# Reading a minibinder interface on phosphoribosyl-AMP cyclohydrolase

Our target is phosphoribosyl-AMP cyclohydrolase, an enzyme of histidine biosynthesis, from the archaeon Candidatus Diapherotrites archaeon CG10_big_fil_rev_8_21_14_0_10_31_34.

Target sequence: MNQEKIDWKKGNGLLPTIIQEEKNREVLMLAYSTKESLEKAFQTKQGWYYSRSRKKLWRKGETSGNTQKLKKVFVDCDKDTLLFKVEQKGNACHLNKKNCFEEIK

The site is a hydrophobic stretch of strands, including P16, I18, M29 and L30, bordered by polar loops. One loop runs from N24 to V27, another carries the acidic D76, D78 and D80, and a third presents R52.

Our 63-residue minibinder starts as: MSVDLEELLEEARRRGGMGFRAFEKAFRVYAEDAPDGSPRSERQRAALARMYRELVEEERRAS

Computed backbone of the complex, before any changes:
Amino acid sequence: MNQEKIDWKKGNGLLPTIIQEEKNREVLMLAYSTKESLEKAFQTKQGWYYSRSRKKLWRKGETSGNTQKLKKVFVDCDKDTLLFKVEQKGNACHLNKKNCFEEIK
Amino acid sequence: MSVDLEELLEEARRRGGMGFRAFEKAFRVYAEDAPDGSPRSERQRAALARMYRELVEEERRAS
């Protein structure tokens, strides 16, 4: 894994990560990565991230089943933001256990 | 619901910091994909609005 292109120092060990659906380029979510979560993401080919509020690694869809198959990783030209291209199973937004609908007015 | 993403982008620029700069970059990715009135583009606009709200909430919890 080639991480020398990433400026971990600028974010004090954290990088914001933009997650995009590979097939249709839809922007799905924003999350955070650490060096450890990125290593796990590559090892497992899954969307692994770091939760700042829970202070632990987590895998998207671990509970819901709406997992993310990791396809490609890019770093921006400033080397401080990652872009994950994923194949998203199901709905990336998990708002409710039975119904994942949000009213738009 | 009409979400004015340009206002959110301007607010993100004023707030600064790692998360809000990432929001600006996420907006650019969306904008470069030639958004329109389609349901796909509407979903992305809703997602960006959610990202912004979550960033604000995380900032409050960290204080």

It meets the target with its second and third helices. Every structure and effect on binding here comes from computation, not experiment. We compare each variant with the baseline, the best design up to that point.

## 1. M18->P and G19->A

In the binder's second helix, M18 rests against target G11, L14, P16 and Y32, while G19 grazes target L30 and Y32. We change them to proline and alanine, and the prediction is a large impairment of binding.

The variant cannot be placed reliably on the target. Proline removes a long side chain and alanine adds bulk near the surface, but this pair alone cannot tell us which matters.

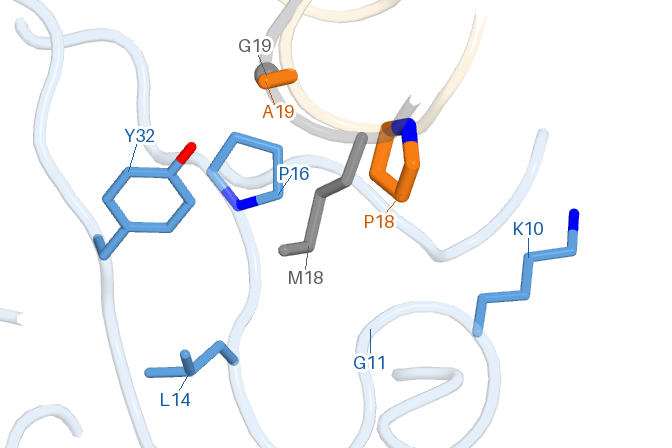
The M18->P and G19->A changes near target G11, L14, P16 and Y32, with old side chains in gray, new ones in orange and target residues in blue. Each close-up shows one of several predicted models, with close polar atoms joined by dashes; the discussion ignores those that don't recur across predictions.

## 2. V29->I

Binder V29, further along that helix, touches target V27. With isoleucine here, predicted affinity increases sharply.

I29 keeps V27 and also reaches target I18. One extra carbon probably fills out the hydrophobic contact while preserving valine's branched shape. This variant becomes the baseline.

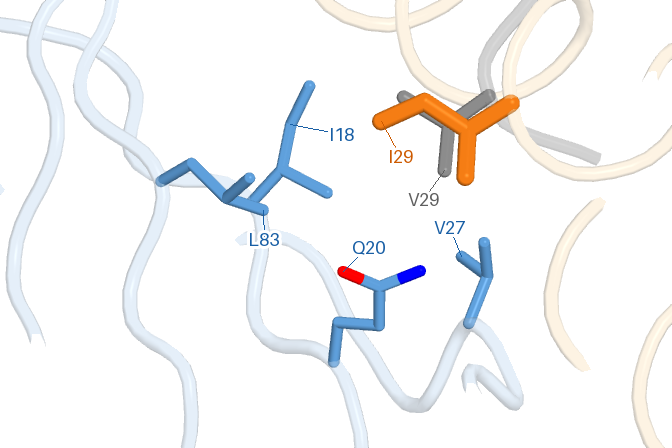
V29->I beside target I18, Q20, V27 and L83.

## 3. R40->M

Binder R40, in the third helix, hydrogen-bonds to the backbone of target N24 and lies against N24 and E26. Changing it to methionine is predicted to strongly disfavor complex formation.

M40 finds no lasting contact. Binder Q44 and M51 pick up target V27 and L28 respectively, but binder I29 loses V27. Methionine has length without a hydrogen-bond donor, which likely suits this polar loop poorly.

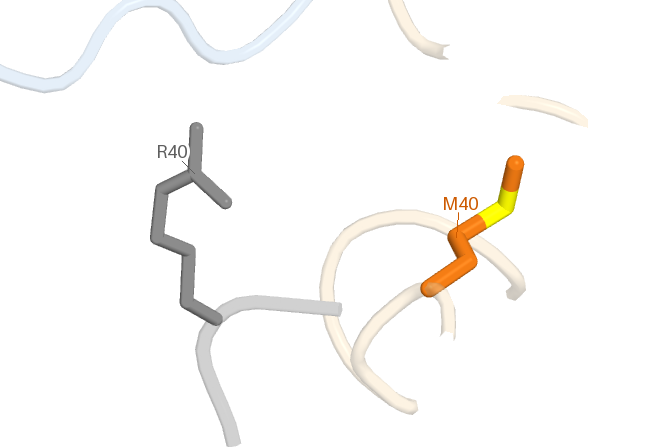
R40->M with the old binder laid onto the new pose, and no target residue near enough to draw.

## 4. A26->W

Binder A26 sits against target I18. Following A26->W, computed affinity falls far below the baseline.

No trustworthy arrangement of the complex emerges. Alanine lets a helix approach a surface closely, and there is probably too little room for an indole ring.

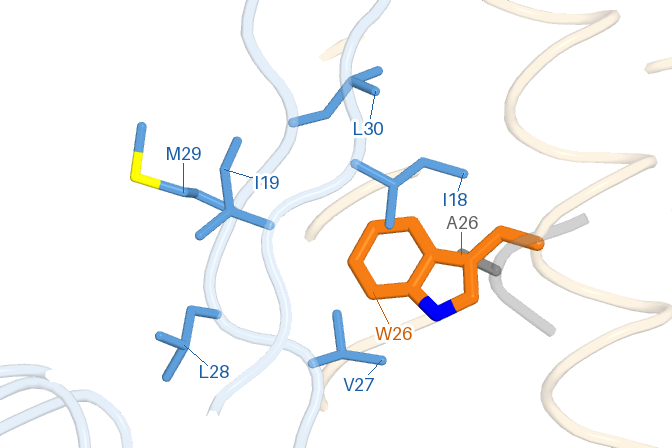
A26->W with target I18, V27, L28, M29 and L30.

## 5. R21->H and E58->M

Binder R21 only brushes target D80, while binder E58 forms a salt bridge with target R52. When histidine and methionine are modeled in their places, the complex is destabilized.

H21 has no persistent partner, and M58 leans on R52 without pairing with its charge. Binder M18 also loses target Y32, and binder A22 loses target L30. The missing salt bridge is a plausible cause, though either change could contribute.

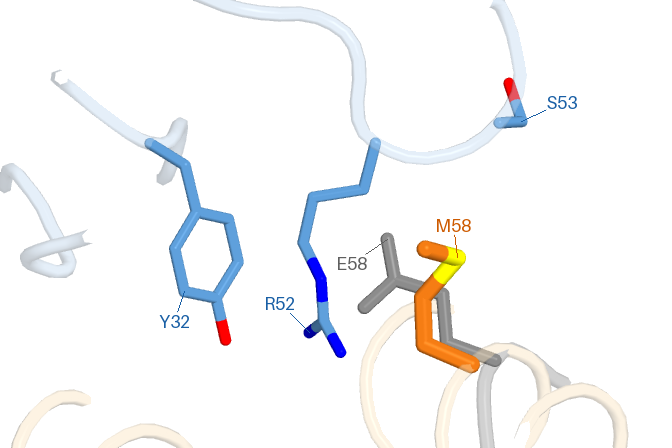
E58->M near target Y32, R52 and S53.

## 6. R40->E

We return to binder R40, with its hold on target N24 and E26, and change it to glutamate. What follows in the model is impaired binding.

Like methionine, E40 fails to engage the target or replace the hydrogen bond, which may be their shared problem. The contacts do not explain why glutamate costs less.

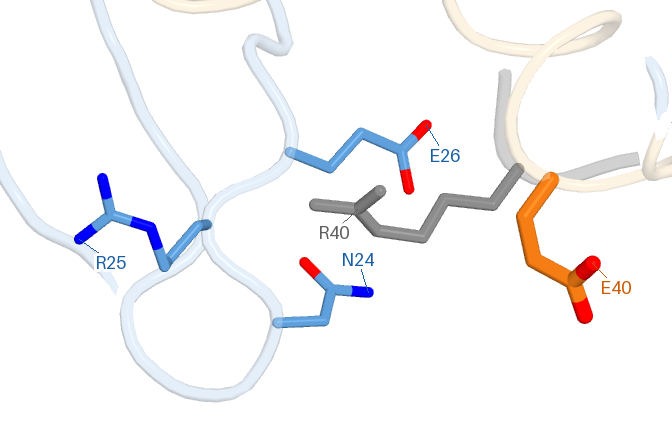
R40->E beside target N24, R25 and E26.

## 7. Q44->F

Binder Q44 lies against target E26 and hydrogen-bonds to the backbone of target V27. The Q44->F variant's predicted affinity drops steeply.

Its position on the target is uncertain, so we cannot read new contacts. Phenylalanine lacks glutamine's amide, and losing that backbone bond is a reasonable explanation.

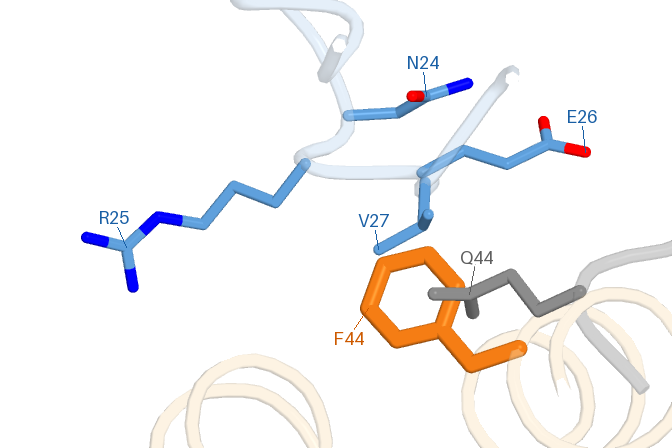
Q44->F with target N24, R25, E26 and V27.

## 8. A47->T and E58->D

In the third helix, binder A47 skims target V27 and L28, and binder E58 pairs with target R52. Together, A47->T and E58->D are predicted to favor complex formation.

T47 now sits against L28, and the shorter D58 keeps the salt bridge. Binder E59 joins in on R52, although binder R40 comes near the like charge of target R25. Better packing and added charge pairing could both help, so neither change gets sole credit. We carry both into the baseline.

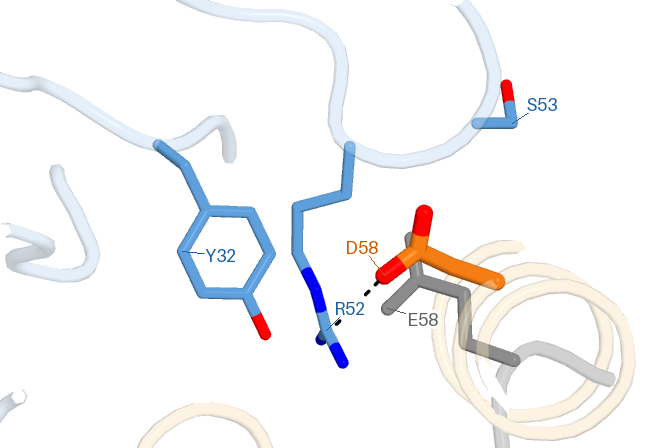
E58->D near target Y32, R52 and S53.

## 9. M18->P

Now we change only binder M18, which touches target G11, L14, P16 and Y32, to proline. Relative to the baseline, predicted affinity is about maintained.

P18 retains only target P16, so methionine's broader reach seems dispensable. This points to G19->A, or the combination, as the trouble in variant 1, though the baseline has since changed. We keep M18.

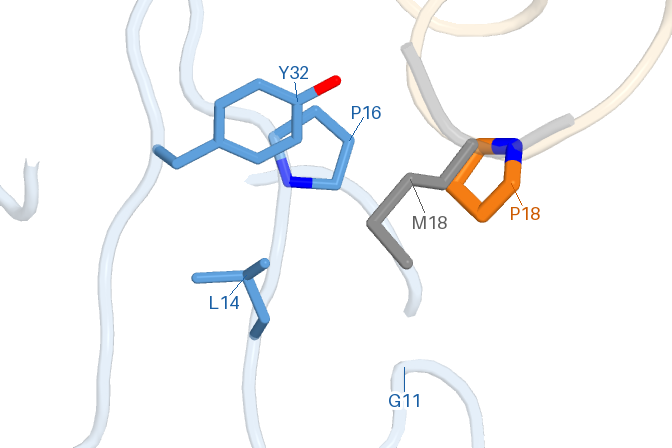
M18->P beside target G11, L14, P16 and Y32.

## 10. R40->E and A62->F

In this baseline, binder R40 bonds to the target N24 backbone, forms a salt bridge with target E26 and sits near target R25. Binder A62 just reaches target R52. With R40->E and A62->F, the modeled complex is destabilized.

F62 settles against target R52 and S53, but E40 hardly meets E26. Binder K25 gains packing with target D76, and binder M18 loses target G11. Since R40->E was unfavorable alone, it is the likelier cause.

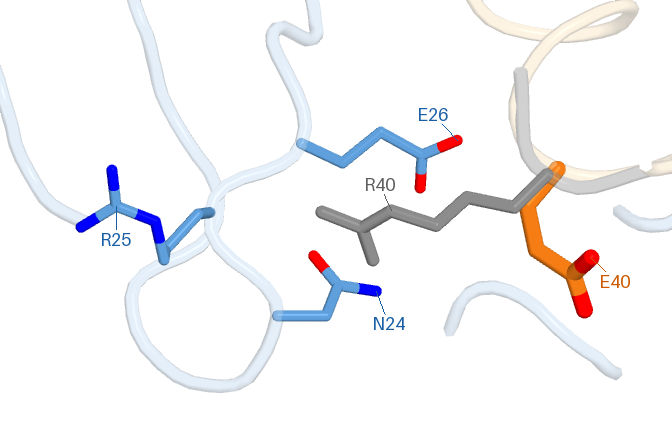
R40->E with target N24, R25 and E26.

## 11. A46->R

Binder A46, in the third helix, has no regular contact with the target. We change it to arginine, and the model shows essentially no net effect on binding.

R46 finds no partner either, suggesting that this position lies outside the working interface. The baseline stands.

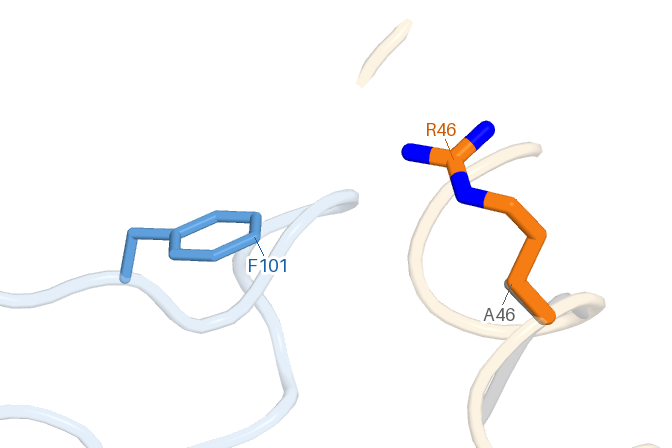
A46->R with target F101.

## 12. M18->R and D58->E

Binder M18 covers the target patch from G11 to Y32, and binder D58 pairs with target R52. For the variant carrying M18->R and D58->E, computed affinity decreases.

R18 hydrogen-bonds to the backbones of target G11 and L14 and touches P16, but loses Y32. E58 keeps the salt bridge. Charge may be costly on that largely nonpolar patch, or aspartate may fit position 58 better; we cannot separate the two.

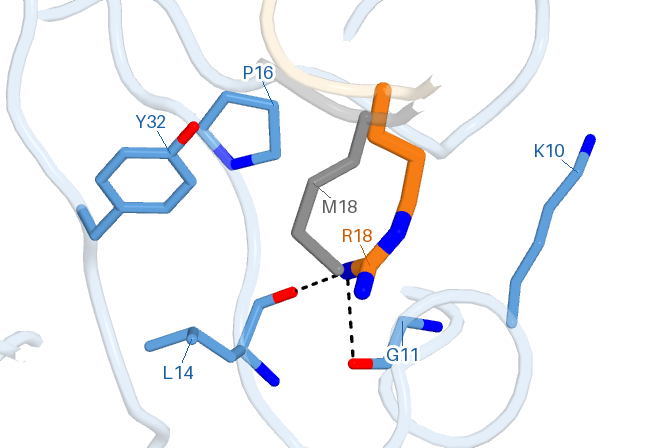
M18->R near target K10, G11, L14, P16 and Y32.

## 13. E59->K

Binder E59 shares target R52 with binder D58. Reversing its charge with E59->K likely disfavors complex formation, according to the model.

K59 makes no stable contact. Binder K25 gains packing with target D76 and binder R40 moves clear of target R25, but apparently neither makes up for the lost salt bridge.

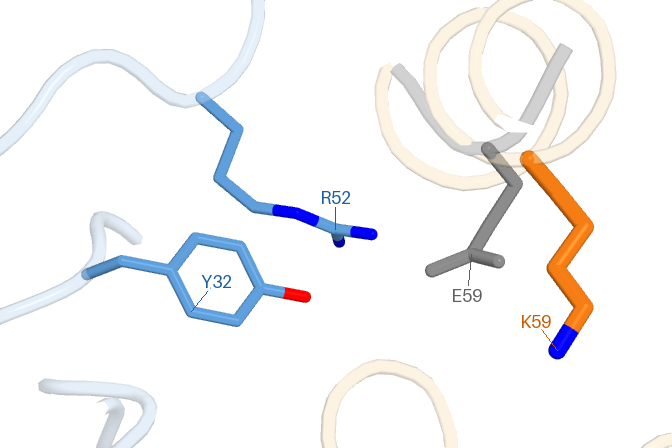
E59->K near target Y32 and R52.

## 14. R43->Q and M51->I

Binder R43 forms a salt bridge with target E26, and binder M51 lies across target V27, M29 and L30. Following R43->Q and M51->I, predicted affinity decreases.

Q43 gives up E26 and merely grazes target K98, while I51 keeps M29 and L30 but misses V27. Near target R25, binder D33 gains packing and binder R40 withdraws. The lost charge pair and isoleucine's shorter reach are both plausible causes.

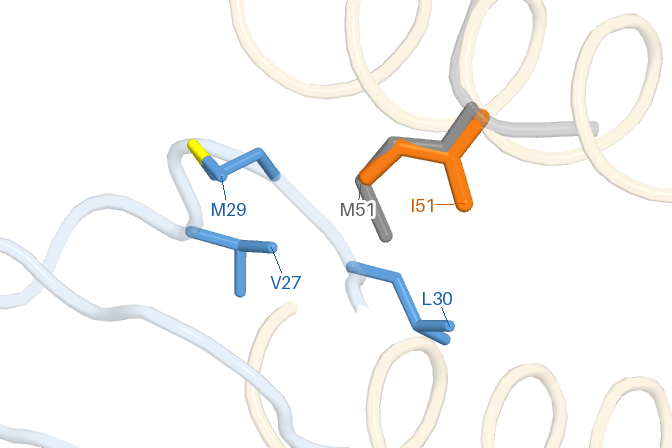
M51->I beside target V27, M29 and L30.

## 15. A26->F and T47->P

Binder A26 touches target I18, and binder T47 touches target L28. When A26->F and T47->P are modeled, the complex is severely destabilized.

F26 reaches target I18 and V27, but binder I29 loses both. P47 only skims V27, and binder K25 loses packing with target T81, though binder A62 gains target R52. The ring may crowd out its neighbor, and proline may distort the third helix.

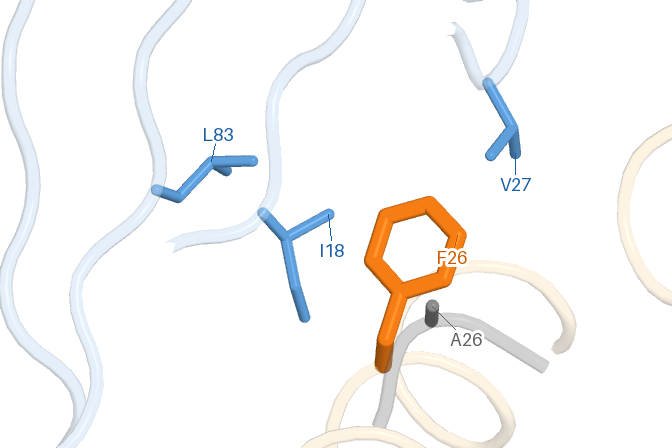
A26->F with target I18, V27 and L83.

## 16. R40->K and L55->F

Binder R40 grips target N24 and E26, while binder L55 rests on target L30. We change them to lysine and phenylalanine, and a large impairment of binding is predicted.

K40 keeps the N24 backbone bond but loses the E26 salt bridge. F55 adds target Y32, which binder M18 loses while gaining target K10 and L15. Binder T47 also leaves target L28, and binder D58 loses its bridge to target R52. The ring may be displacing its neighbors, but lysine could share the blame.

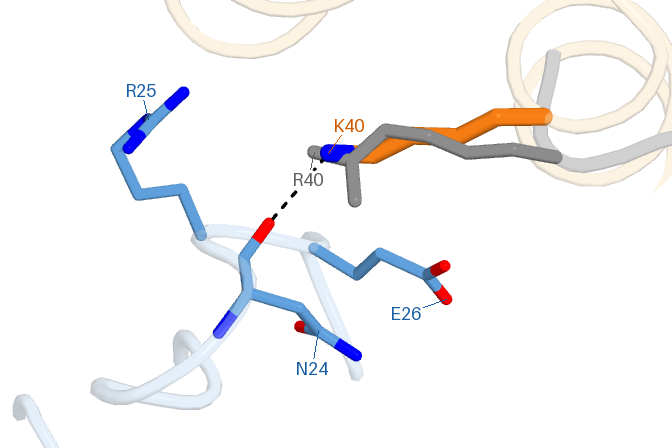
R40->K beside target N24, R25 and E26.

## 17. M18->P and E59->D

Binder M18 meets target G11, L14, P16 and Y32, and binder E59 pairs with target R52. With M18->P and E59->D, predicted affinity is roughly maintained.

P18 again touches only target P16. D59 preserves the salt bridge, and binder A62 also meets R52. Charge seems to matter more than length at position 59. Neither change is carried forward.

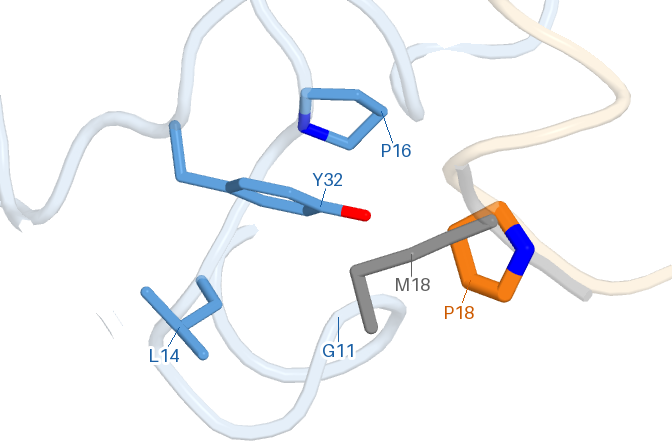
M18->P with target G11, L14, P16 and Y32.

## 18. A26->R and Q44->I

Binder A26 sits against target I18, while binder Q44 touches target E26 and V27 and bonds to the V27 backbone. Together, A26->R and Q44->I are expected to strongly disfavor complex formation.

The model offers no dependable placement. Arginine probably overfills position 26, and isoleucine cannot make glutamine's hydrogen bond. Either might be enough.

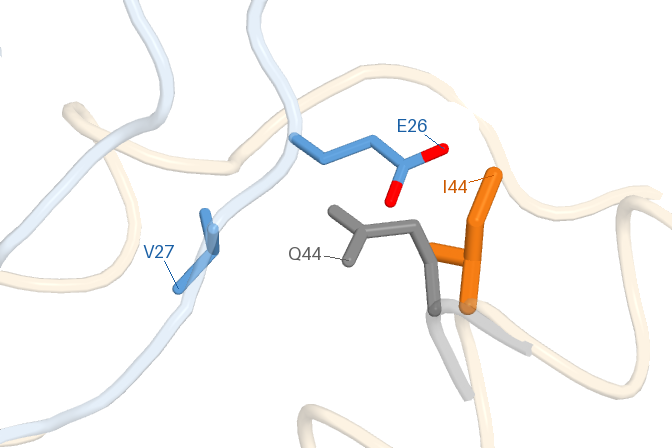
Q44->I near target E26 and V27, with the variant laid onto the earlier design's pose.

## What this target wants

The best design is variant 8, which carries V29->I, A47->T and E58->D. It is predicted to bind far better than the start, with a confidently modeled interface.

Final sequence: MSVDLEELLEEARRRGGMGFRAFEKAFRIYAEDAPDGSPRSERQRATLARMYRELVEDERRAS

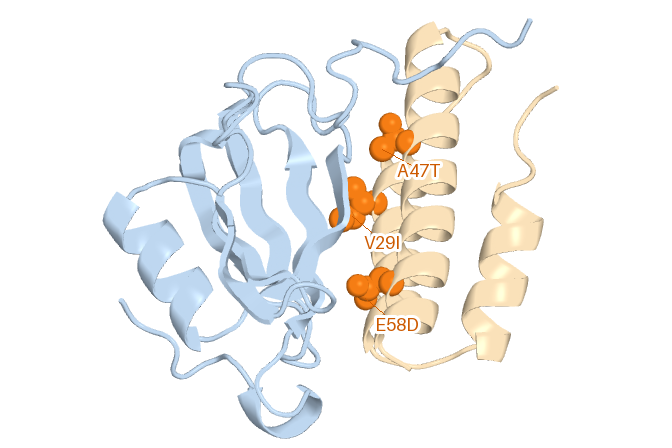
The whole final complex, with the target in pale blue, the binder in pale orange and side chains that differ from the start as orange spheres.

The predictions favor a closely fitted hydrophobic center. The binder does best with a small residue at 26 and isoleucine at 29, facing target I18 and V27. Binder A22, T47, M51 and L55 cover target P16 and the stretch from V27 to L30, although their individual contributions remain untested.

Around that center, they favor matched polar partners: binder R40 and Q44 for the backbone of target N24 and V27, binder R43 for target E26, and acids at binder 58 and 59 for target R52. Binder K25 pairs with the target's acidic loop, but was never varied. Binder position 18 tolerates proline, and 46 tolerates arginine.

The models argue against bulk at binder 26, hydrophobic replacements at 44, giving up R40, and positive charge at 59. They also suggest caution about enlarging binder G19 or L55. Added contacts appear to help only when the neighboring ones survive.